Client: The target surface I need to cover is chemically mixed. Greasy and aromatic side chains lie beside acids and bases, so a binder has to bury oil in some places and pair charge in others. The target is a 2,4'-dihydroxyacetophenone dioxygenase family protein from Actinopolymorpha, and this sequence may be only one domain of it.
Target sequence: MTERQRQPANSADSADIVFGKVTESEGVLQEIAIAAMPDDDRIWVEQEKDVWFRPLMFNTVVGQWCNLLRVTRSGVVSRHRHPAAVYGYVIKGKWHYYEHPWVAEAGHFVYEPPGEIHTLTVPEDCSEMVTFFNITGAMIYLDADGRQIGYEDVWTKIELCRAHYAKVGLGADFVEQFIR
The starting binder is a minibinder of 71 residues, with two helices flanked by loops.
Starting binder: GEIKFRKFTEEDYKEIDEVMEKMMKRRSEYLQSIEEVREENGEVTSEEYAEIYDEYEDILDLPINVKNKPL

Consultant: One caution first: every structure, contact and binding effect we discuss is computed, and none has been measured. Each candidate is compared with the reference, the best design up to that point.

Client: The first candidate pairs I16->R on helix 1 with V66->A in the C-terminal loop. What does each residue do beforehand?

Consultant: Both sit against the target's V76. I16 packs there through its side chain, while V66 adds a backbone-to-backbone hydrogen bond. With the pair, predicted binding is far weaker, so the reference stays. The model no longer places the binder with confidence, which leaves no new contacts to read. A likely reason is that charge replaces grease at 16 while 66 loses bulk, though the two effects can't be separated.

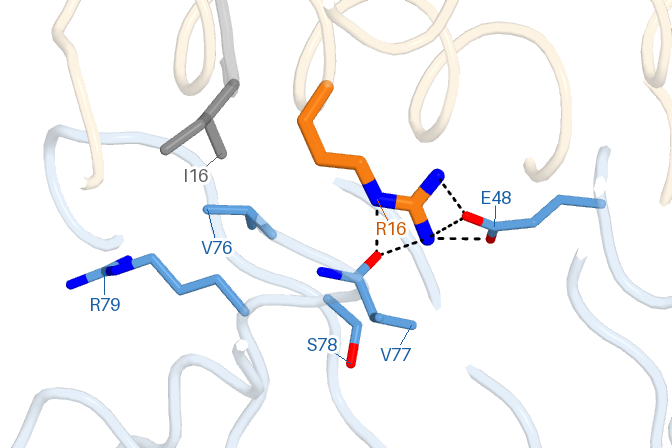
Binder substitution I16->R, old side chain gray and new one orange, near target residues E48, V76, V77, S78 and R79 in blue. The close-ups each come from a single predicted structure, whose polar contacts are dashed; the discussion ignores those that don't recur across predictions.

Client: Next, M24->Q on helix 1 with N68->V in the C-terminal loop.

Consultant: M24 lies on the target's Y141, I149 and G150. N68 hydrogen-bonds to the target's H96 and T121, packs on T121, and pairs backbone to backbone with E124. The modelled interface improves, and this candidate becomes the reference. Q24 keeps all three of M24's neighbors. V68 gives up the side-chain hydrogen bonds but keeps T121 and the backbone pairing. Perhaps a greasy side chain suits position 68 better than an amide, but the pair alone doesn't prove it.

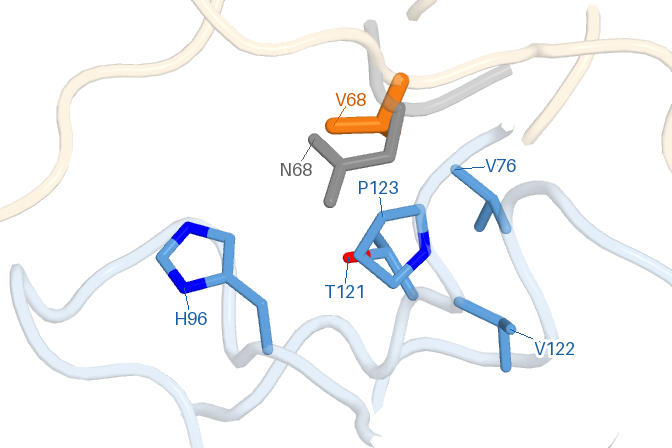
Binder substitution N68->V near target residues V76, H96, T121, V122 and P123.

Client: What about D17->L, alone? D17 forms a salt bridge with the target's R79, packs on D143 and A144, and hydrogen-bonds to the backbone of A144.

Consultant: This one is expected to be a much weaker binder, and the reference is unchanged. L17 still touches R79, D143 and A144, but the salt bridge and hydrogen bond are gone. With no other substitution involved, the likely cause is that leucine can't replace aspartate's charge and polarity.

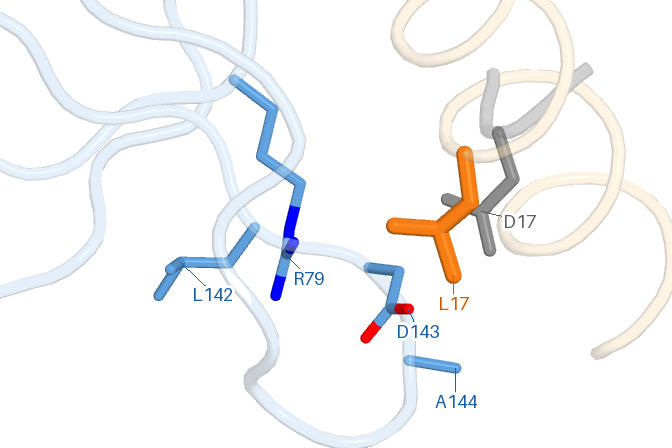
Binder substitution D17->L near target residues R79, L142, D143 and A144.

Client: Then R38->L, near the end of helix 1, together with V66->P.

Consultant: R38 makes a salt bridge with the target's E159, and V66 has the V76 contacts described earlier. The candidate is inferior by the score, by a wide margin, and is set aside. No trustworthy placement emerges. Leucine can't pair with E159, and proline lacks the backbone N-H of an ordinary residue, so either change could plausibly hurt.

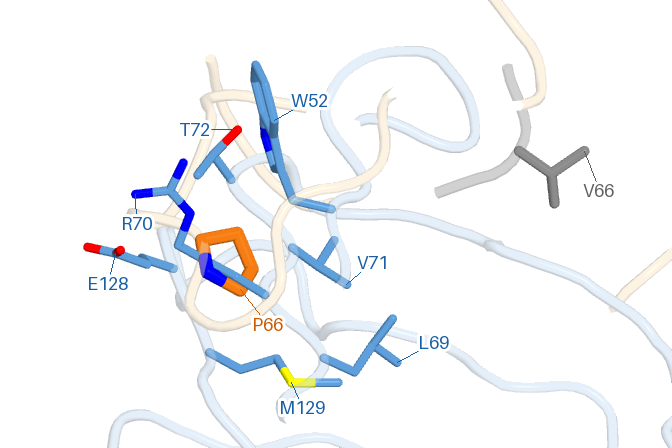
Binder substitution V66->P, laid onto the earlier design's pose, near target residues W52, L69, R70, V71, T72, E128 and M129.

Client: Would D17->N be gentler, since it keeps the size? It comes with I34->V, also on helix 1.

Consultant: D17 still holds R79 and A144 in the reference, while I34 only grazes the target's E159. The pair is expected to reduce affinity greatly, and the reference stands. Again the model gives no reliable pose. Asparagine is close to aspartate in size but has no charge, so losing the attraction to R79 is a reasonable suspect. I34->V looks milder, but isn't tested separately.

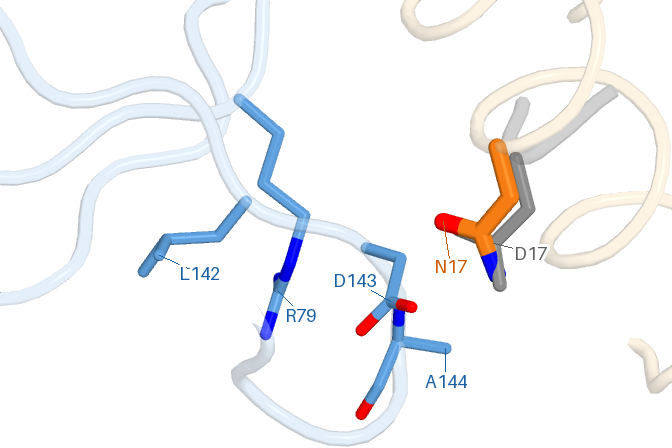
Binder substitution D17->N near target residues R79, L142, D143 and A144.

Client: Now F8->M in the N-terminal loop, with V68->N restoring the starting residue.

Consultant: F8 packs on the target's V76, Y98 and T119, and its backbone hydrogen-bonds to Y98. V68 packs on T121 and pairs with E124's backbone. The modelled interface deteriorates sharply, so neither substitution is kept. M8 retains only Y98. N68 regains a hydrogen bond to H96 and touches Y98 and T121, but loses the E124 pairing. Swapping an aromatic ring for a flexible chain may cost contact at 8, though position 68 may share the blame.

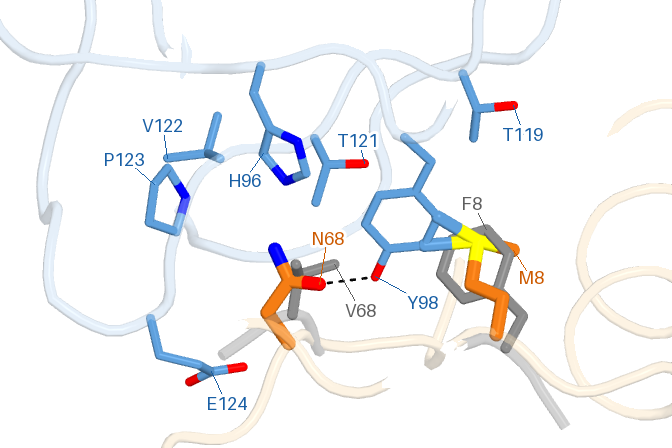
Binder substitutions V68->N and F8->M near target residues H96, Y98, T119, T121, V122, P123 and E124.

Client: K69->H is a single change near the C-terminus.

Consultant: K69 makes only slight contact with the target's E124. Predicted binding is essentially level, and the reference remains. H69 is just as marginal beside E124, so little changes where the substitution is made.

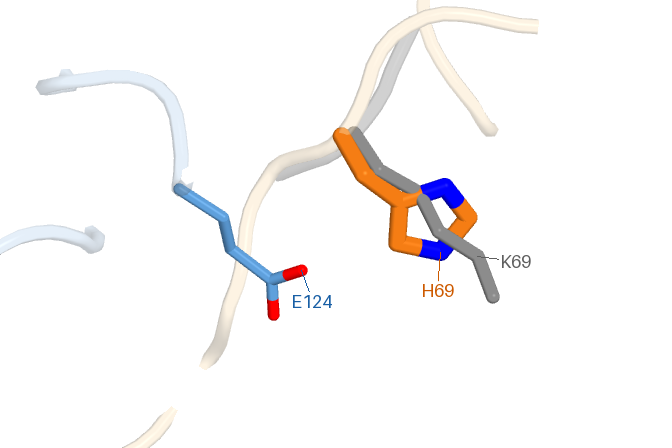
Binder substitution K69->H near target residue E124.

Client: Two helix 2 positions next: Y53->F and L60->I.

Consultant: Y53 packs on the target's A163, H164 and K167; L60 packs on E46 and E48. The pair is a weaker binder by prediction, and isn't adopted. F53 loses H164 but keeps the other two. I60 keeps both its neighbors and even gains a backbone pairing with K49. The missing tyrosine hydroxyl may matter, but these contacts don't settle which change does the harm.

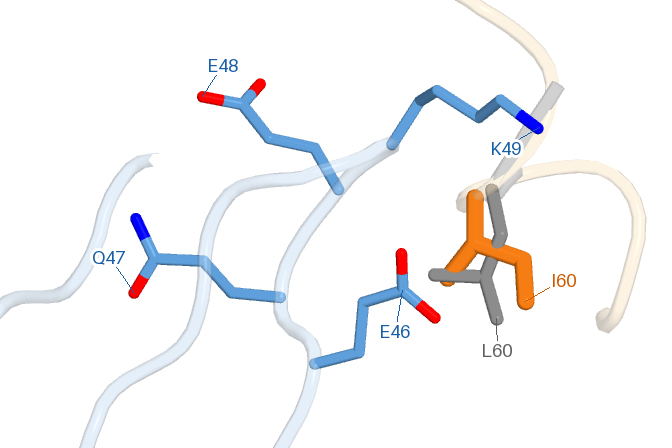
Binder substitution L60->I near target residues E46, Q47, E48 and K49.

Client: Could leucine stand in for both N-terminal aromatics, F5->L and F8->L?

Consultant: F5 covers the target's H96, V103 and P123, and F8 covers V76, Y98 and T119. The double substitution is expected to reduce affinity, so the reference holds. L5 keeps H96 and picks up Y98 but leaves V103 and P123. L8 keeps Y98 and the backbone hydrogen bond, but not V76 or T119. Leucine is smaller than phenylalanine and has no ring, which probably leaves this greasy surface less well covered.

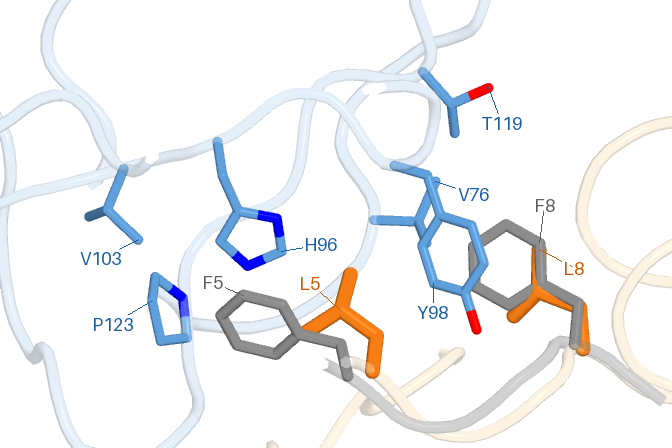
Binder substitutions F5->L and F8->L near target residues V76, H96, Y98, V103, T119 and P123.

Client: E2->Q in the first loop comes with Q24->M, which restores the starting methionine.

Consultant: E2 packs on the target's P101, and Q24 on Y141, I149 and G150. By the score, the candidate neither gains nor loses appreciably, and the reference stays. Both new residues keep the old neighbors. Position 24 seems to accept either an amide or a greasy chain, unless the E2 change masks a difference.

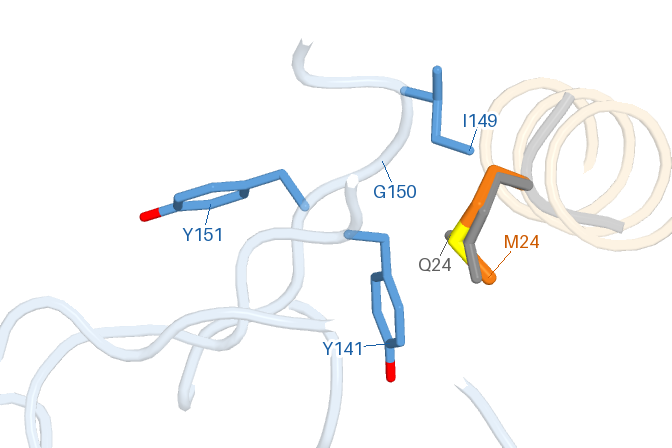
Binder substitution Q24->M near target residues Y141, I149, G150 and Y151.

Client: Back to position 69, now K69->T alone.

Consultant: K69 still barely reaches the target's E124. The new version is superior by the score, and becomes the reference. T69 hydrogen-bonds to E124, and neighboring V68 now also packs on G75, V122 and P123. A short polar side chain seems to suit this spot, though some contacts elsewhere are lost, including F8 with T119.

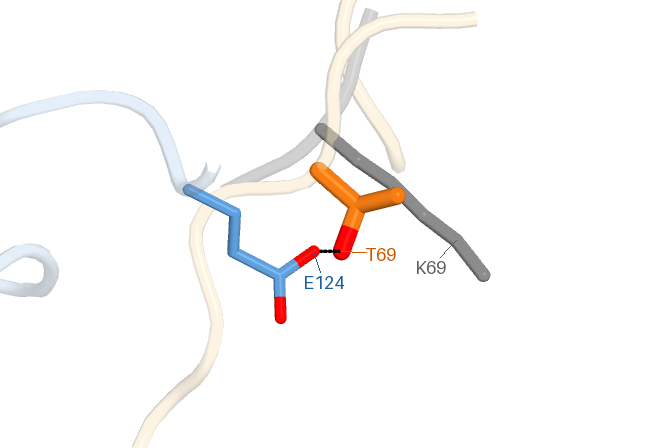
Binder substitution K69->T near target residue E124.

Client: Y30->A on helix 1 and Y53->K on helix 2 change two tyrosines together.

Consultant: Y30 packs on the target's L160 and A163, and Y53 on A163, H164 and K167. Predicted binding is much weaker, and the reference is retained. The binder has no dependable placement. Alanine removes most of Y30's bulk, while K53 would bring positive charge towards K167. Both are plausible faults.

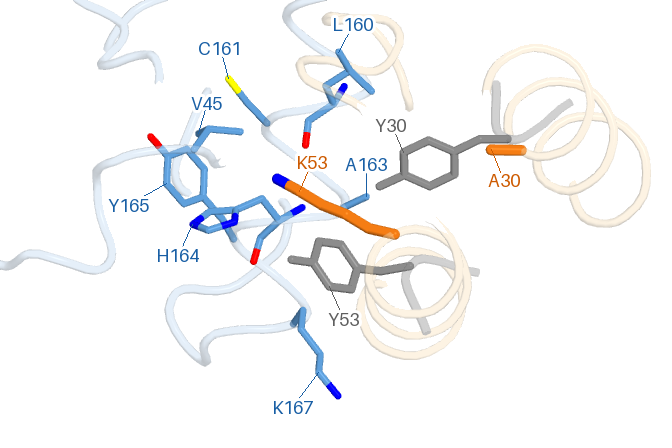
Binder substitutions Y53->K and Y30->A, laid onto the earlier design's pose, near target residues V45, L160, C161, A163, H164, Y165 and K167.

Client: F8->L returns, this time with L31->D on helix 1.

Consultant: F8 now packs on the target's Y98 and keeps its backbone hydrogen bond there; L31 packs on T156 and L160. The modelled interface deteriorates badly, so the candidate is dropped. Here too, no pose can be relied on. Aspartate puts a charge where L31 meets greasy L160, a likely problem on top of the lost ring at 8.

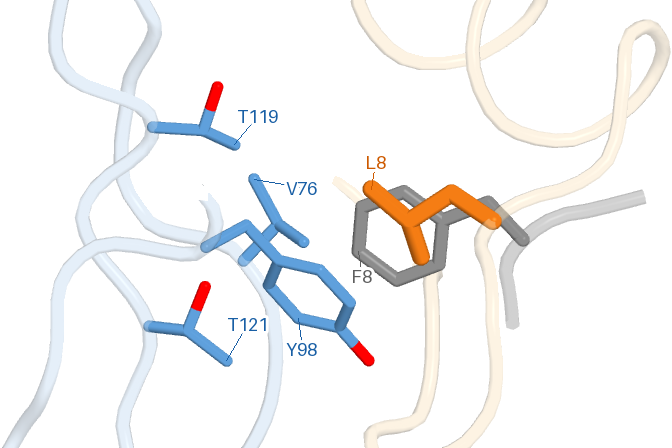
Binder substitution F8->L near target residues V76, Y98, T119 and T121.

Client: I16->V and V68->L only resize greasy side chains. How do they do?

Consultant: I16 packs on the target's V76. V68 touches G75, T121, V122 and P123, and pairs with E124's backbone. The resized pair is expected to be a weaker binder, and the reference carries on. V16 keeps V76. L68 keeps T121 and the pairing and adds Y98, but loses G75, V122 and P123. The larger leucine may fit less neatly at 68, though I16->V could contribute.

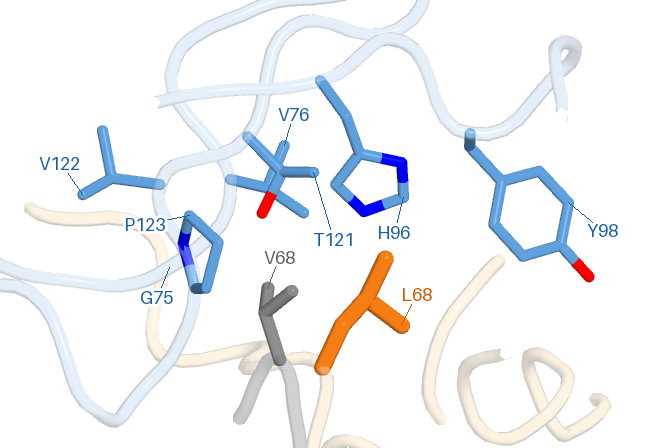
Binder substitution V68->L near target residues G75, V76, H96, Y98, T121, V122 and P123.

Client: I3->L and V66->I are similarly conservative.

Consultant: I3 rests on the target's V103 and V66 on V76. Even so, predicted binding is weaker, and the reference isn't replaced. Both new side chains keep those neighbors. E2 loses P101 and P70 loses P123, but the contacts don't clearly explain the result.

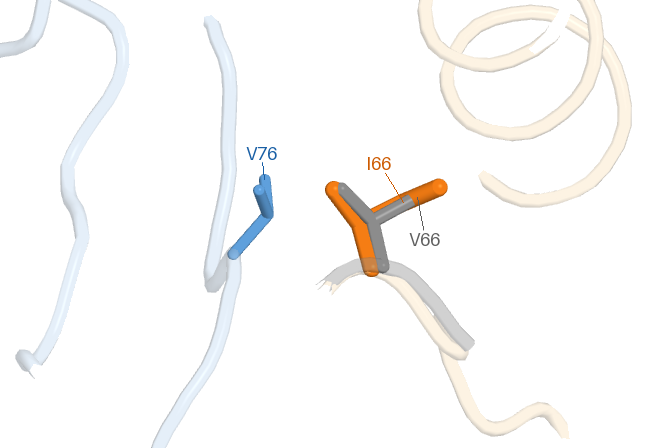
Binder substitution V66->I near target residue V76.

Client: And V66->I with F8->L?

Consultant: V66 packs on the target's V76; F8 packs on Y98 and has its backbone hydrogen bond. The combination is inferior by the score, and heavily so, leaving the reference in place. I66 keeps V76 and L8 keeps Y98, but position 8 loses the hydrogen bond. M20 also loses R79 and I149. Loss of the aromatic ring may again contribute, but V66->I is a second suspect.

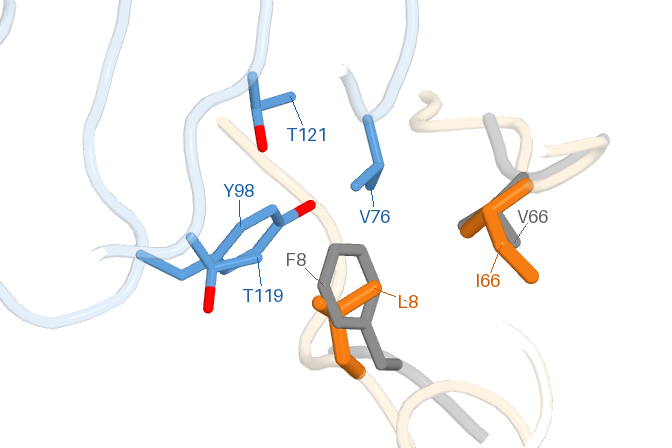
Binder substitutions F8->L and V66->I near target residues V76, Y98, T119 and T121.

Client: L31->I, by itself?

Consultant: L31 packs on the target's T156 and L160. The score barely moves, and the reference stays. I31 keeps both neighbors, as one might expect from a greasy side chain of equal size.

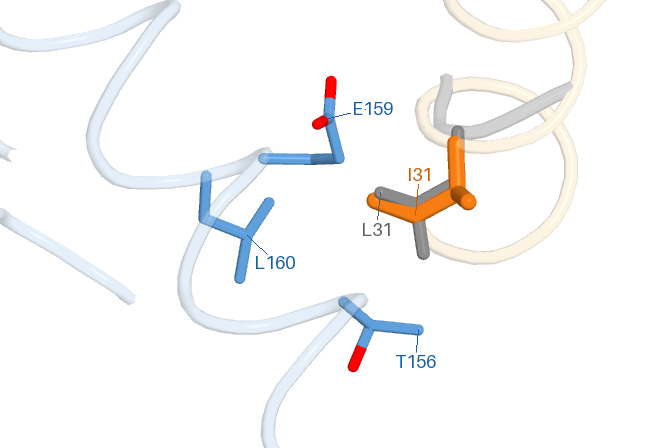
Binder substitution L31->I near target residues T156, E159 and L160.

Client: Last on my list are L62->M and P63->K, in the loop after helix 2.

Consultant: Neither L62 nor P63 has a lasting target contact in the reference. The pair is expected to enhance affinity, and becomes the new reference. M62 pairs backbone to backbone with the target's K49, and K63 packs on K49 and R73. Those neighbors are also positive, so charge doesn't explain the gain; the extra contact might. The two effects remain unseparated.

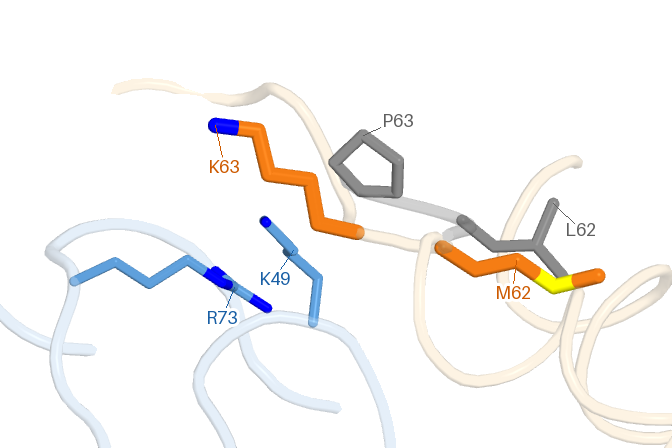
Binder substitutions P63->K and L62->M near target residues K49 and R73.

Client: So which design finishes as the overall best?

Consultant: That last candidate. It carries M24->Q, N68->V, K69->T, L62->M and P63->K, and its predicted binding is far stronger than the starting design's.
Final binder: GEIKFRKFTEEDYKEIDEVMEKMQKRRSEYLQSIEEVREENGEVTSEEYAEIYDEYEDILDMKINVKVTPL

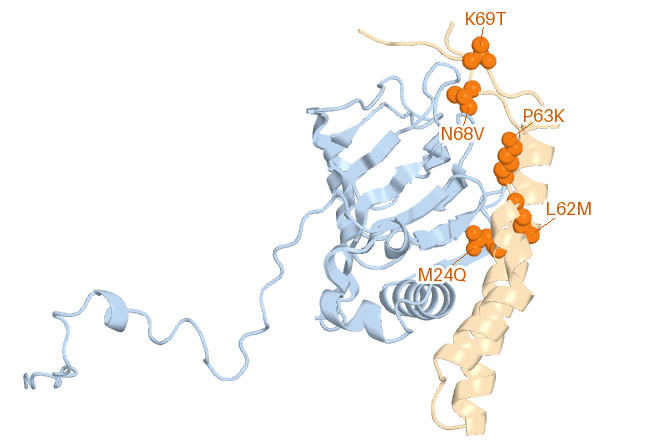
The whole final complex, with the target pale blue, the binder pale orange, and the side chains that differ from the start shown as orange spheres.

Client: What does this target want from a binder, then?

Consultant: The predictions favor an acid at 17, facing the target's R79. That is the clearest lesson, because leucine fails there alone and asparagine fails in a pair. They also favor phenylalanine at 8 against Y98, although every replacement there comes with another change. Keep greasy side chains at 16 and 66 by V76, and at 31 by L160, where leucine and isoleucine score alike. At 68, valine looks best among valine, asparagine and leucine, but always in paired tests. At 69, threonine beside E124 does better than lysine or histidine.

More tentatively, keep F5, the tyrosines at 30 and 53, and R38 opposite E159. Position 24 tolerates glutamine or methionine, and the loop at 62 and 63 can gain contact near K49. Avoid charge in the greasy patches, loss of the acid at 17, and proline at 66. Even small greasy swaps deserve caution, since several score worse without a clear reason in the contacts.